Editing a minibinder against CbiX

The starting design is a helical minibinder of 92 residues, set against the cobalamin biosynthesis protein CbiX from Comamonadaceae. Nothing here was measured in a lab: the structures and the effect of each edit are computed predictions.

Target sequence: MSPDNTASLQHTGVILFGHGSRDPLWREPMERMADALRRRRADRPVLCAYLELSKPDLEGAMQQLRGQHPQLRTVWIYPVFLGMGTHARQDLPRLRDELAAQHPDLTIALAPALGTDDRLIELVADIIEAQMGDA

Starting binder: QLALYYYLKEKYSKREIIRLLAIRVKSVAKILASRQANPPKDPDDYQHLLERFQYHAAVTEQAARDDGAFDELLRQLQEIFQAYLAFAKRVQ

Predicted complex (target, then binder):
């Protein structure tokens, strides 16, 4: 399922899911990640959503994404968290299950939190060592 | 589908399962209702399916208050969800 990039891009969407903050500057890293994904493939369905204190929430982002991309069949929720405390481990699957019930014509998947990826962990170490100027 | 109900039974109380299923039934009813202007080839199957989902959308939460009826309600909902998935495959 990859010979037709345009059709594939319109069928699978991404919601980058963050904690949210009253400070609007907390949106900027999330939006920069979304922009990076869009630049890698034209017209890729990508939006940000927030657990609290910022809009949109998951349902709002899903409605907007579907309005922009009516051919969606699959949406991945990527939690942009460093850690998954008890609250996040219990709440995210419930939020996914509710979203799936509201959108029975879609496949909705919940990805592991970004902070659990070894590639990110090693990148963070690399960034810190480079900034320290370790000689 | 059957994996969905197995999944829900492992995670949620009966009340929570019924709430999630009621949301899903109402959502499917809305999808089916949106096709009334352009019905599929088998209009009797479509109309029967729409009526079943509309009925269950109206009654599911009320029916869940009877503990003796939960297993029968779940069986009925599984049947209409299976019918919907078969219908959806045919019209894709």
């Amino acid at each position: 399922m990859s010979p037709d990039n345009t059709a594939s891009l319109q069928h699978t969407g991404v919601i980058l899911f963050g904690h949210g903050s009253r400070d609007p500057l907390w949106r900027e890293p999330m939006e920069r990640m979304a922009d990076a994904l869009r630049r890698r493939r034209a017209d890729r369905p990508v939006l940000c959503a927030y657990l609290e204190l910022s809009k949109p929430d998951l349902e709002g982002a899903m409605q907007q994404l579907r309005g922009q991309h009516p051919q969606l069949r699959t949406v991945w929720i990527y939690p942009v968290f460093l850690g998954m405390g008890t609250h996040a481990r219990q709440d995210l699957p419930r939020l996914r299950d509710e979203l799936a019930a509201q959108h029975p014509d879609l496949t909705i998947a919940l990805a592991p939190a970004l902070g659990t990826d070894d590639r990110l962990i090693e990148l963070v170490a690399d960034i810190i060592e480079a900034q320290m100027g370790d000689a | 589908q059957l994996a969905l109900y197995y999944y829900l039974k492992e995670k949620y109380s009966k009340r929570e399962i019924i709430r999630l299923l009621a949301i899903r039934v109402k959502s499917v009813a809305k999808i089916l209702a949106s096709r009334q202007a352009n019905p599929p080839k088998d209009p009797d199957d479509y109309q029967h399916l729409l009526e079943r989902f509309q009925y269950h959308a109206a009654v599911t939460e009320q029916a869940a208050r009877d503990d003796g009826a939960f297993d029968e309600l779940l069986r009925q909902l599984q049947e209409i969800f299976q019918a919907y998935l078969a219908f959806a495959k045919r019209v894709q």

The binder lies along a target helix and the loop after it. Binder Tyr7, Lys11 and Tyr12 gather around target Asp97, while binder Glu16 and Arg19 form salt bridges with target Arg94 and Glu98. Further along the binder's helix 2, Leu20, Ile23, Arg24, Ser27, Val28 and Ile31 cover the target from Glu98 to Asp105.

Each step edits the binder and is compared with the baseline, the best design so far.

Step 1. Arg24, in helix 2, rests against target Ala101. What does R24Y do?

Result: It is predicted to be strongly deleterious, and the binder has no reliable placement. A rigid aromatic ring may fit poorly where a flexible, charged chain lay.

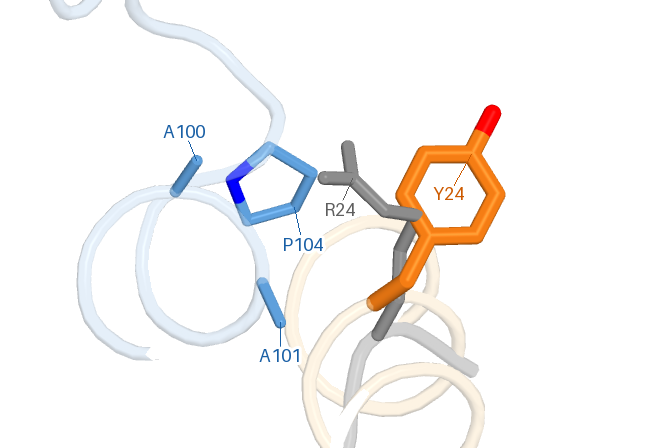
R24Y overlaid on the baseline pose near target Ala100, Ala101 and Pro104, with the old side chain gray, the new one orange and target residues blue. Each close-up shows one of several predicted models, with close polar atoms joined by dashes; a bond that most other predictions lack is treated as absent in the text.

Step 2. Gly68, in helix 4, has no lasting contact with the target. What follows from G68P?

Result: The edit is predicted to boost binding greatly and becomes the baseline. Pro68 also stays off the target, but binder Asp45 gains a salt bridge to target Arg73, and binder His48 settles against the same arginine. Binder Lys11 loses its salt bridge to Asp97, and binder Arg35 nears the like-charged target Arg66. Proline restricts the backbone, so it may steady a shape that brings helix 3 to the target.

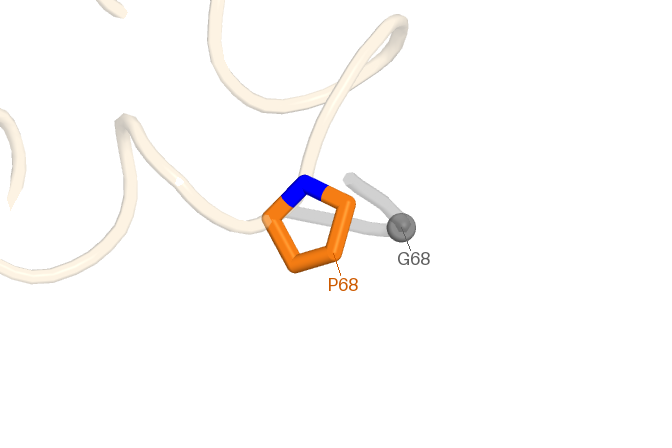
G68P, with the old binder overlaid on the new pose and no target residue close enough to draw.

Step 3. Tyr7 in helix 1 and Tyr12 in the following loop hydrogen-bond to target Asp97, and Tyr12 also leans on Arg94. Ile31 in helix 2 covers target Pro104 and Asp105. How does Y7A/Y12F/I31P fare?

Result: By the model, this variant is far less likely to bind, and its position is uncertain. Both hydroxyls serving Asp97 are gone and proline may disrupt helix 2, but the effects cannot be separated.

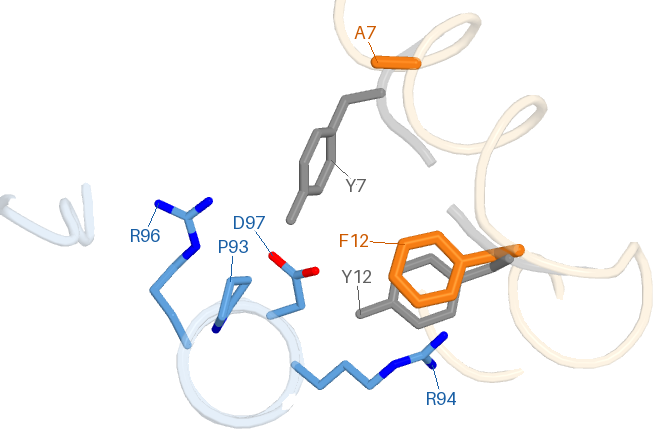
Y7A and Y12F overlaid on the baseline pose beside target Pro93, Arg94, Arg96 and Asp97.

Step 4. Glu16 in helix 2 pairs with target Arg94, Asp45 in helix 3 pairs with Arg73, and Ile31 meets Pro104 and Asp105. What is the effect of E16L/I31V/D45N?

Result: Predicted binding diminishes sharply, with no dependable pose. Neutralizing the acids that face target arginines is a plausible cause, though the smaller valine could contribute.

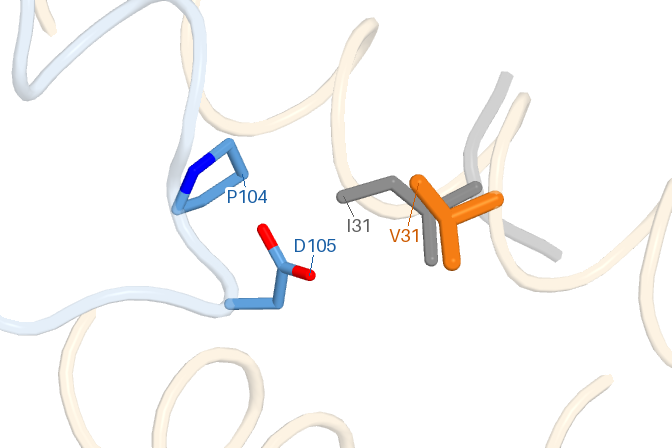
I31V overlaid on the baseline pose beside target Pro104 and Asp105.

Step 5. Arg24 lies over target Ala101. What happens with the compact, nonpolar side chain of R24V?

Result: The model finds binding much less likely and cannot settle on a pose. Valine lacks arginine's reach and charge and is less suited to a helix, any of which might matter.

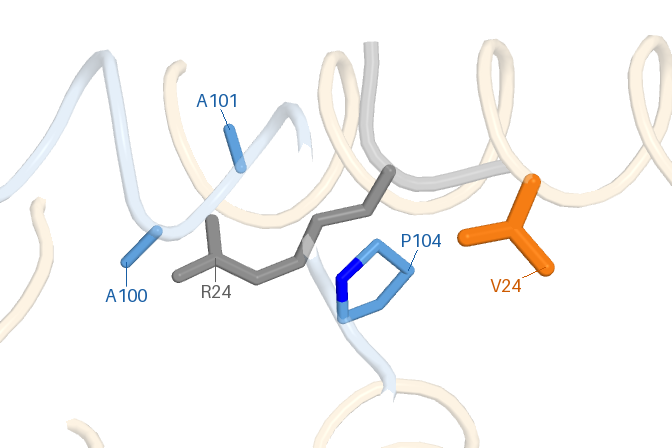
R24V overlaid on the baseline pose near target Ala100, Ala101 and Pro104.

Step 6. His56, in helix 3, touches target Pro104 and hydrogen-bonds to its backbone. How does H56K compare?

Result: A large loss of binding is predicted, and no convincing complex forms. Lysine can donate a hydrogen bond too, but probably cannot reproduce the fit of a compact ring against proline.

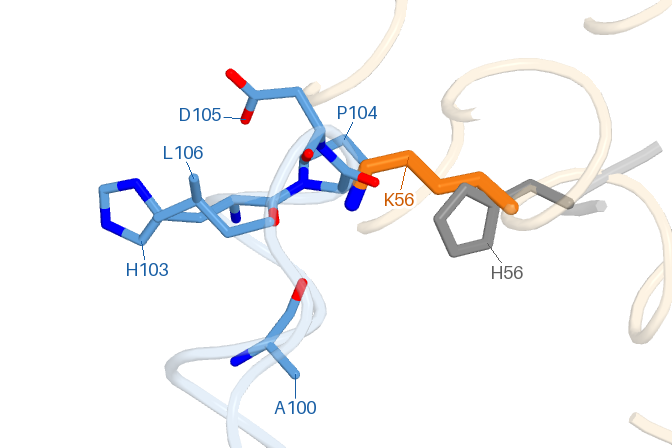
H56K overlaid on the baseline pose by target His103, Pro104, Asp105 and Leu106.

Step 7. R24G removes the side chain that contacts target Ala101. How does the design respond?

Result: The edit is predicted to be highly deleterious. Gly24 only grazes target Ala101 and Gln102, and the binder shifts. Binder Leu4 reaches target Ala100 and Pro104, and Lys11 regains its salt bridge to Asp97. However, binder Ile23 leaves Ala101, and Ser27 loses its hydrogen bonds to the target backbone. Arg24 may help hold helix 2 in register.

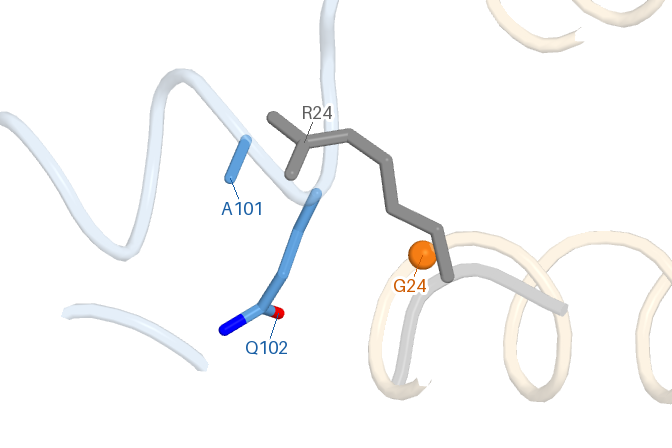
R24G beside target Ala101 and Gln102, with the old binder overlaid on the new pose.

Step 8. R24M puts a long, flexible, uncharged chain in place of the arginine on target Ala101. What is the outcome?

Result: Binding is predicted to diminish greatly, and the binder is left without a clear placement. Length and flexibility seem insufficient. Arginine's charged tip may matter, although its contact with Ala101 does not explain why.

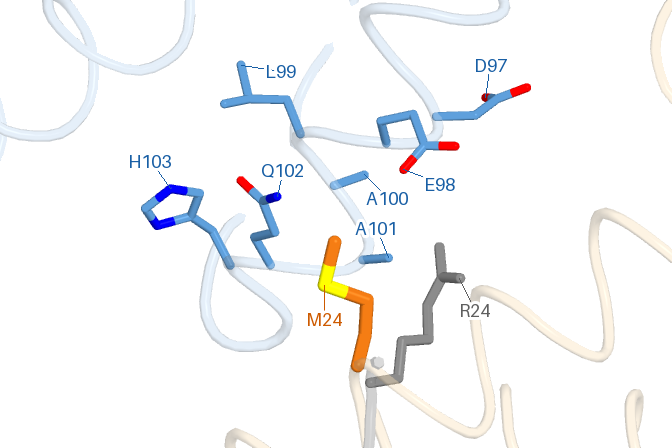
R24M overlaid on the baseline pose along target residues Asp97 to His103.

Step 9. Leu49, in helix 3, just brushes target Asp105. What does L49P do?

Result: The variant is much less likely to bind, by the model, and has no trustworthy pose. Proline lacks the backbone NH that a helix needs, so it may distort the segment carrying binder Asp45, His48 and His56.

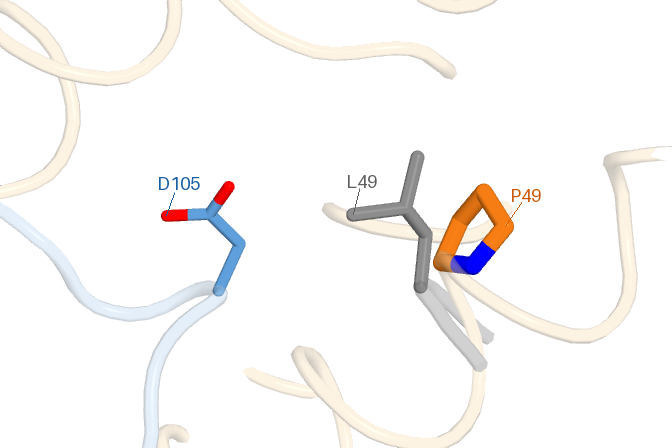
L49P overlaid on the baseline pose beside target Asp105.

Step 10. Lys11, in helix 1, makes a backbone hydrogen bond with target Arg94. Ile80 and Ala88, in helix 4, have no regular target contact. How does K11R/I80V/A88V fare?

Result: The set is predicted to be neutral, and the baseline stays. Arg11 makes only light contact with Arg94, and both valines remain off the target. These modest edits probably leave the main interface intact.

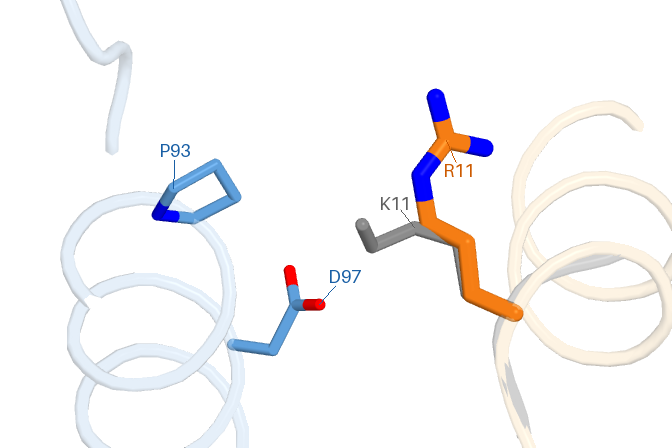
K11R beside target Pro93 and Asp97.

Step 11. Tyr12 contacts target Arg94 and Asp97, Arg24 contacts Ala101, and Leu49 skims Asp105. What comes of Y12K/R24H/L49I?

Result: Together they are predicted to be strongly deleterious. Lys12 forms a salt bridge with Asp97 but leaves Arg94, His24 touches Ala101 and Pro104, and Ile49 still skims Asp105. Binder Leu20 reaches Asp97, while binder Glu16 and Asp45 lose their salt bridges to Arg94 and Arg73. The new contacts apparently cannot repay those losses, though no single edit can be blamed.

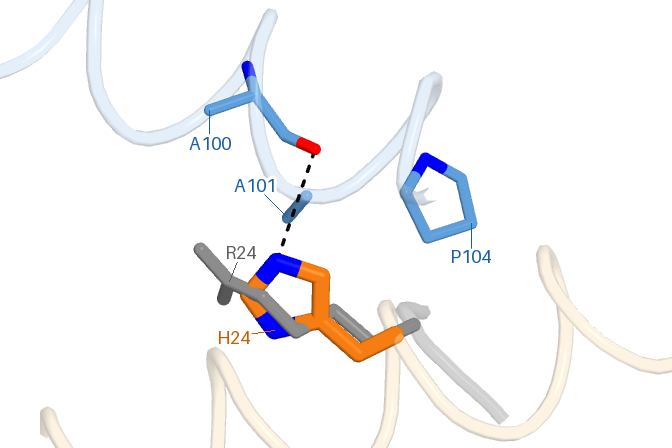
R24H beside target Ala100, Ala101 and Pro104.

Step 12. Tyr12 hydrogen-bonds to target Asp97, and Leu20 in helix 2 lies against Glu98. Arg52 in helix 3 rests on target Asp105 and hydrogen-bonds to Thr107 and the backbone of Pro104 and Leu106. What does Y12F/L20I/R52M do?

Result: Predicted binding falls steeply, and the pose becomes unreliable. Phenylalanine and methionine cannot make the old side-chain hydrogen bonds, and isoleucine alters the shape at position 20. Which matters most is unresolved.

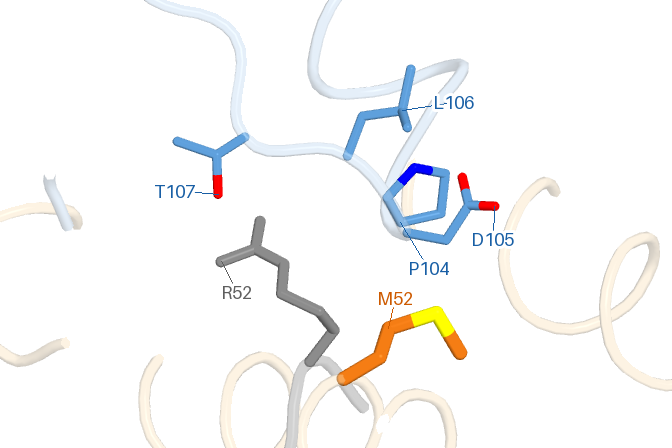
R52M beside target Pro104, Asp105, Leu106 and Thr107.

Step 13. Arg52 reaches along the target from Pro104 to Thr107. What is the effect of R52S alone?

Result: The edit is predicted to be neutral, so the baseline is unchanged. Ser52 only brushes Pro104 and Asp105. Arginine's hydrogen bonds therefore appear dispensable here: a well-connected residue need not be an essential one.

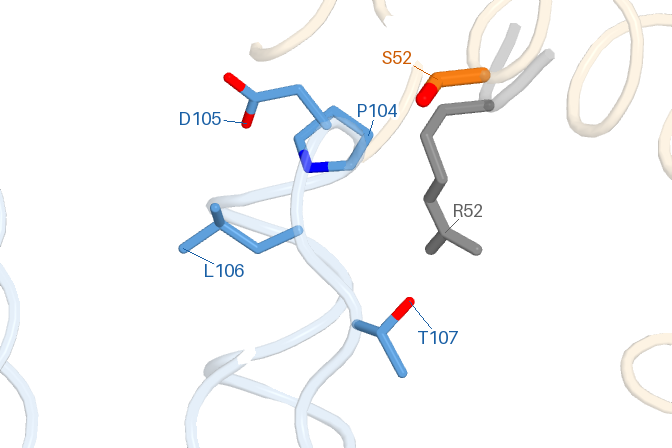
R52S beside target Pro104, Asp105, Leu106 and Thr107.

Step 14. Ile23 in helix 2 touches target Ala101 and Gln102, Arg24 touches Ala101, and Asp44 in helix 3 makes a backbone hydrogen bond with Arg73. How does I23V/R24K/D44E compare?

Result: Although each edit is conservative, the model makes binding far less likely and finds no firm pose. Exact shape may count as much as charge, but Lys24 is not tested alone.

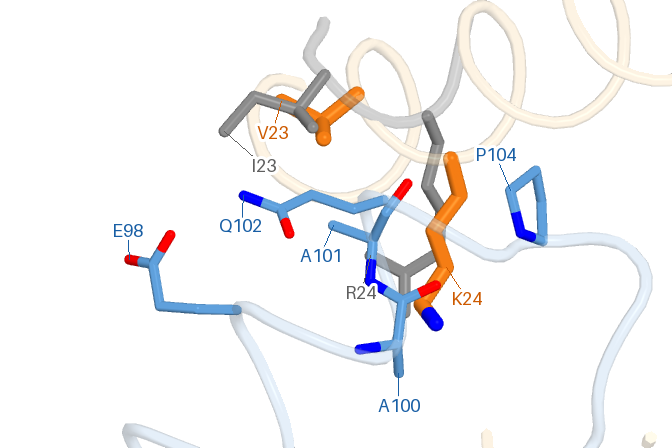
I23V and R24K overlaid on the baseline pose near target Glu98, Ala101, Gln102 and Pro104.

Step 15. Leu4 in helix 1, Ala57 in helix 3 and Asp71 in helix 4 all lack persistent target contacts. What follows from L4Y/A57L/D71A?

Result: The set is predicted to be beneficial and becomes the baseline. Tyr4 hydrogen-bonds to target Arg96 and Asp97, which suits a hydroxyl able both to accept and to donate. That is the most visible explanation, but Leu57 and Ala71, still off the target, could help through the fold.

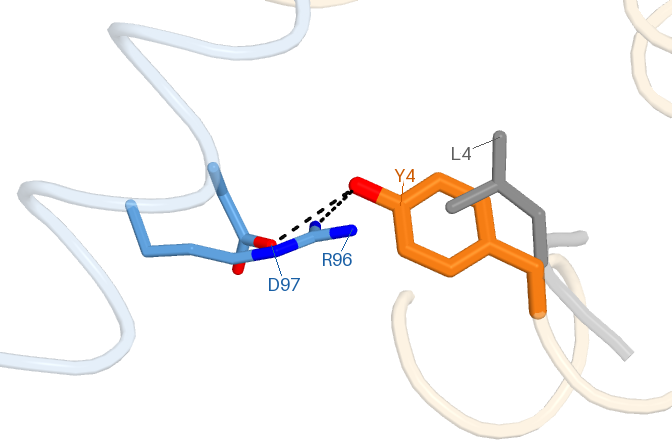
L4Y beside target Arg96 and Asp97.

Step 16. Tyr12 sits against target Arg94 and Asp97, Glu16 pairs with Arg94, and Leu20 meets Glu98. What does Y12N/E16F/L20M do?

Result: These edits are predicted to diminish binding substantially. Asn12 loses hold of the target, Phe16 touches Arg94 without a salt bridge, and Met20 stays against Glu98. Binder Lys11 also loses its backbone hydrogen bond with Arg94. Nonpolar contact seems a poor exchange for this polar network.

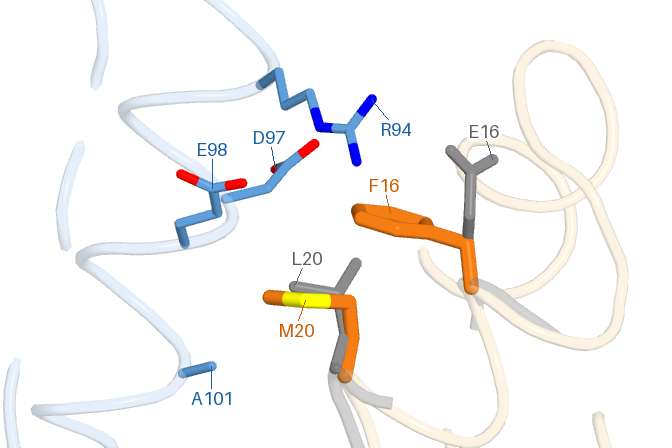
E16F and L20M beside target Arg94, Asp97, Glu98 and Ala101.

Step 17. Tyr12 and Glu16 engage target Arg94, Tyr12 also bonds to Asp97, and Arg52 spans Pro104 to Thr107. How does Y12H/E16I/R52N fare?

Result: The combination is predicted to be markedly deleterious. His12 keeps contact with Arg94 and a hydrogen bond to Asp97, and Asn52 bonds to the backbone of Asp105. Ile16 has no lasting partner, and binder Lys11 again loses its bond with Arg94. Since position 52 tolerates serine, the weakened grip on Arg94 is the likelier cause, though it is not isolated.

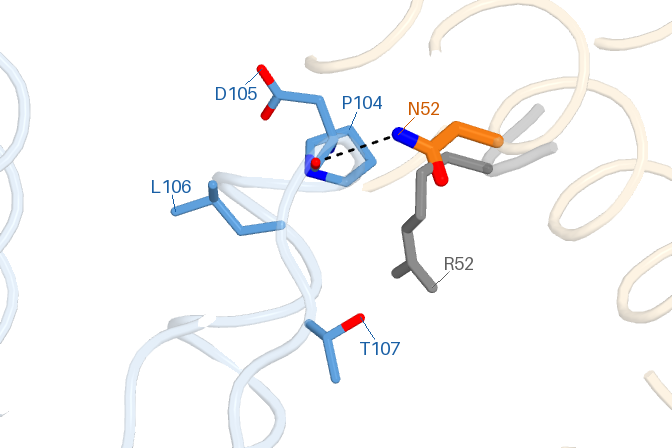
R52N beside target Pro104, Asp105, Leu106 and Thr107.

Step 18. Lys11 touches target Pro93 and makes a backbone hydrogen bond with Arg94. Ala3 in helix 1 and Lys14 in helix 2 have no regular partners on the target. What comes of A3S/K11R/K14R?

Result: Predicted binding is essentially unchanged, and the baseline stays. Arg11 keeps the backbone bond but not the Pro93 contact, while Ser3 and Arg14 remain uninvolved. Position 11 seems to accept either long, basic side chain.

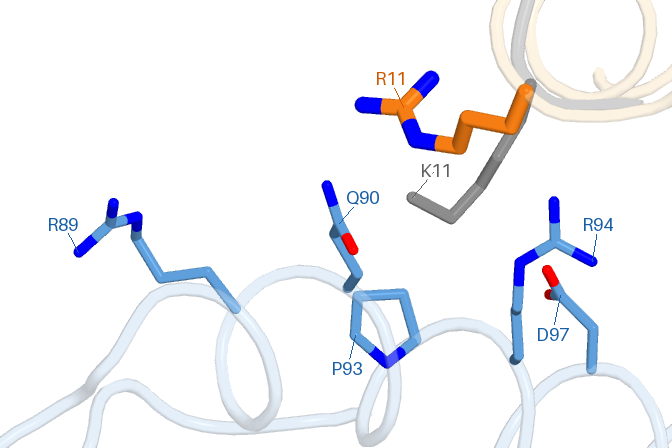
K11R near target Pro93, Arg94 and Asp97.

Step 19. Arg52 lies on target Asp105 and hydrogen-bonds to its neighbors. What happens with R52E?

Result: By the model, binding is far less likely, and no well-defined pose emerges. Serine is tolerated, so losing arginine is probably not the problem. More likely, glutamate is repelled by Asp105 and the nearby backbone oxygens.

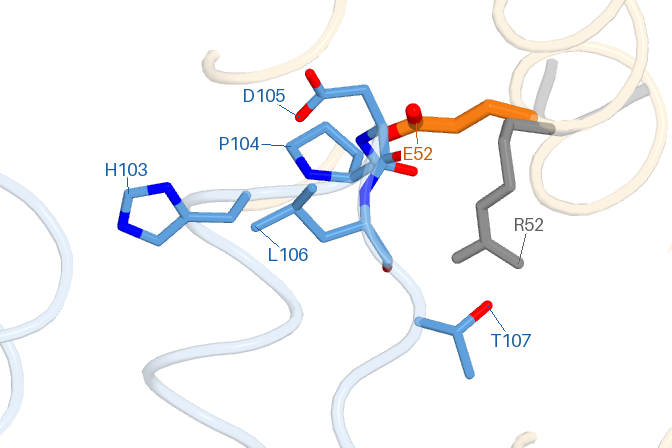
R52E overlaid on the baseline pose along target residues His103 to Thr107.

The best design carries G68P from step 2 and L4Y/A57L/D71A from step 15. It has a confidently modelled interface and is predicted to be far more likely to bind than the start.

Final binder: QLAYYYYLKEKYSKREIIRLLAIRVKSVAKILASRQANPPKDPDDYQHLLERFQYHLAVTEQAARDDPAFAELLRQLQEIFQAYLAFAKRVQ

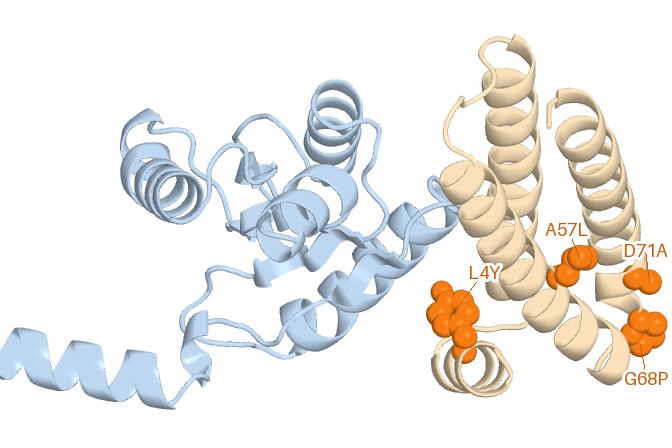
The final complex, with the target pale blue, the binder pale orange and side chains that differ from the start as orange spheres.

For the target's charged helix, the predictions favor polar partners: binder tyrosines at 4, 7 and 12 around Asp97, Glu16 facing Arg94, and Arg19 facing Glu98. Binder Asp45 and His48 add a hold on target Arg73. Support for these comes from modelled contacts and combined edits, so their individual worth is uncertain.

From target Glu98 to Asp105, the predictions favor a close fit, with nonpolar Leu20, Ile23, Val28 and Ile31 on the binder and Ser27 bonding to the target backbone. Single edits argue most clearly for keeping Arg24 over Ala101 and His56 against Pro104. Binder position 52 accepts arginine or serine, and position 11 lysine or arginine.

The predictions disfavor an acid at binder position 52, proline within the contacting helices, and edit sets that remove the acids facing target arginines. Away from the interface they favor Pro68, which may help by setting the binder's shape.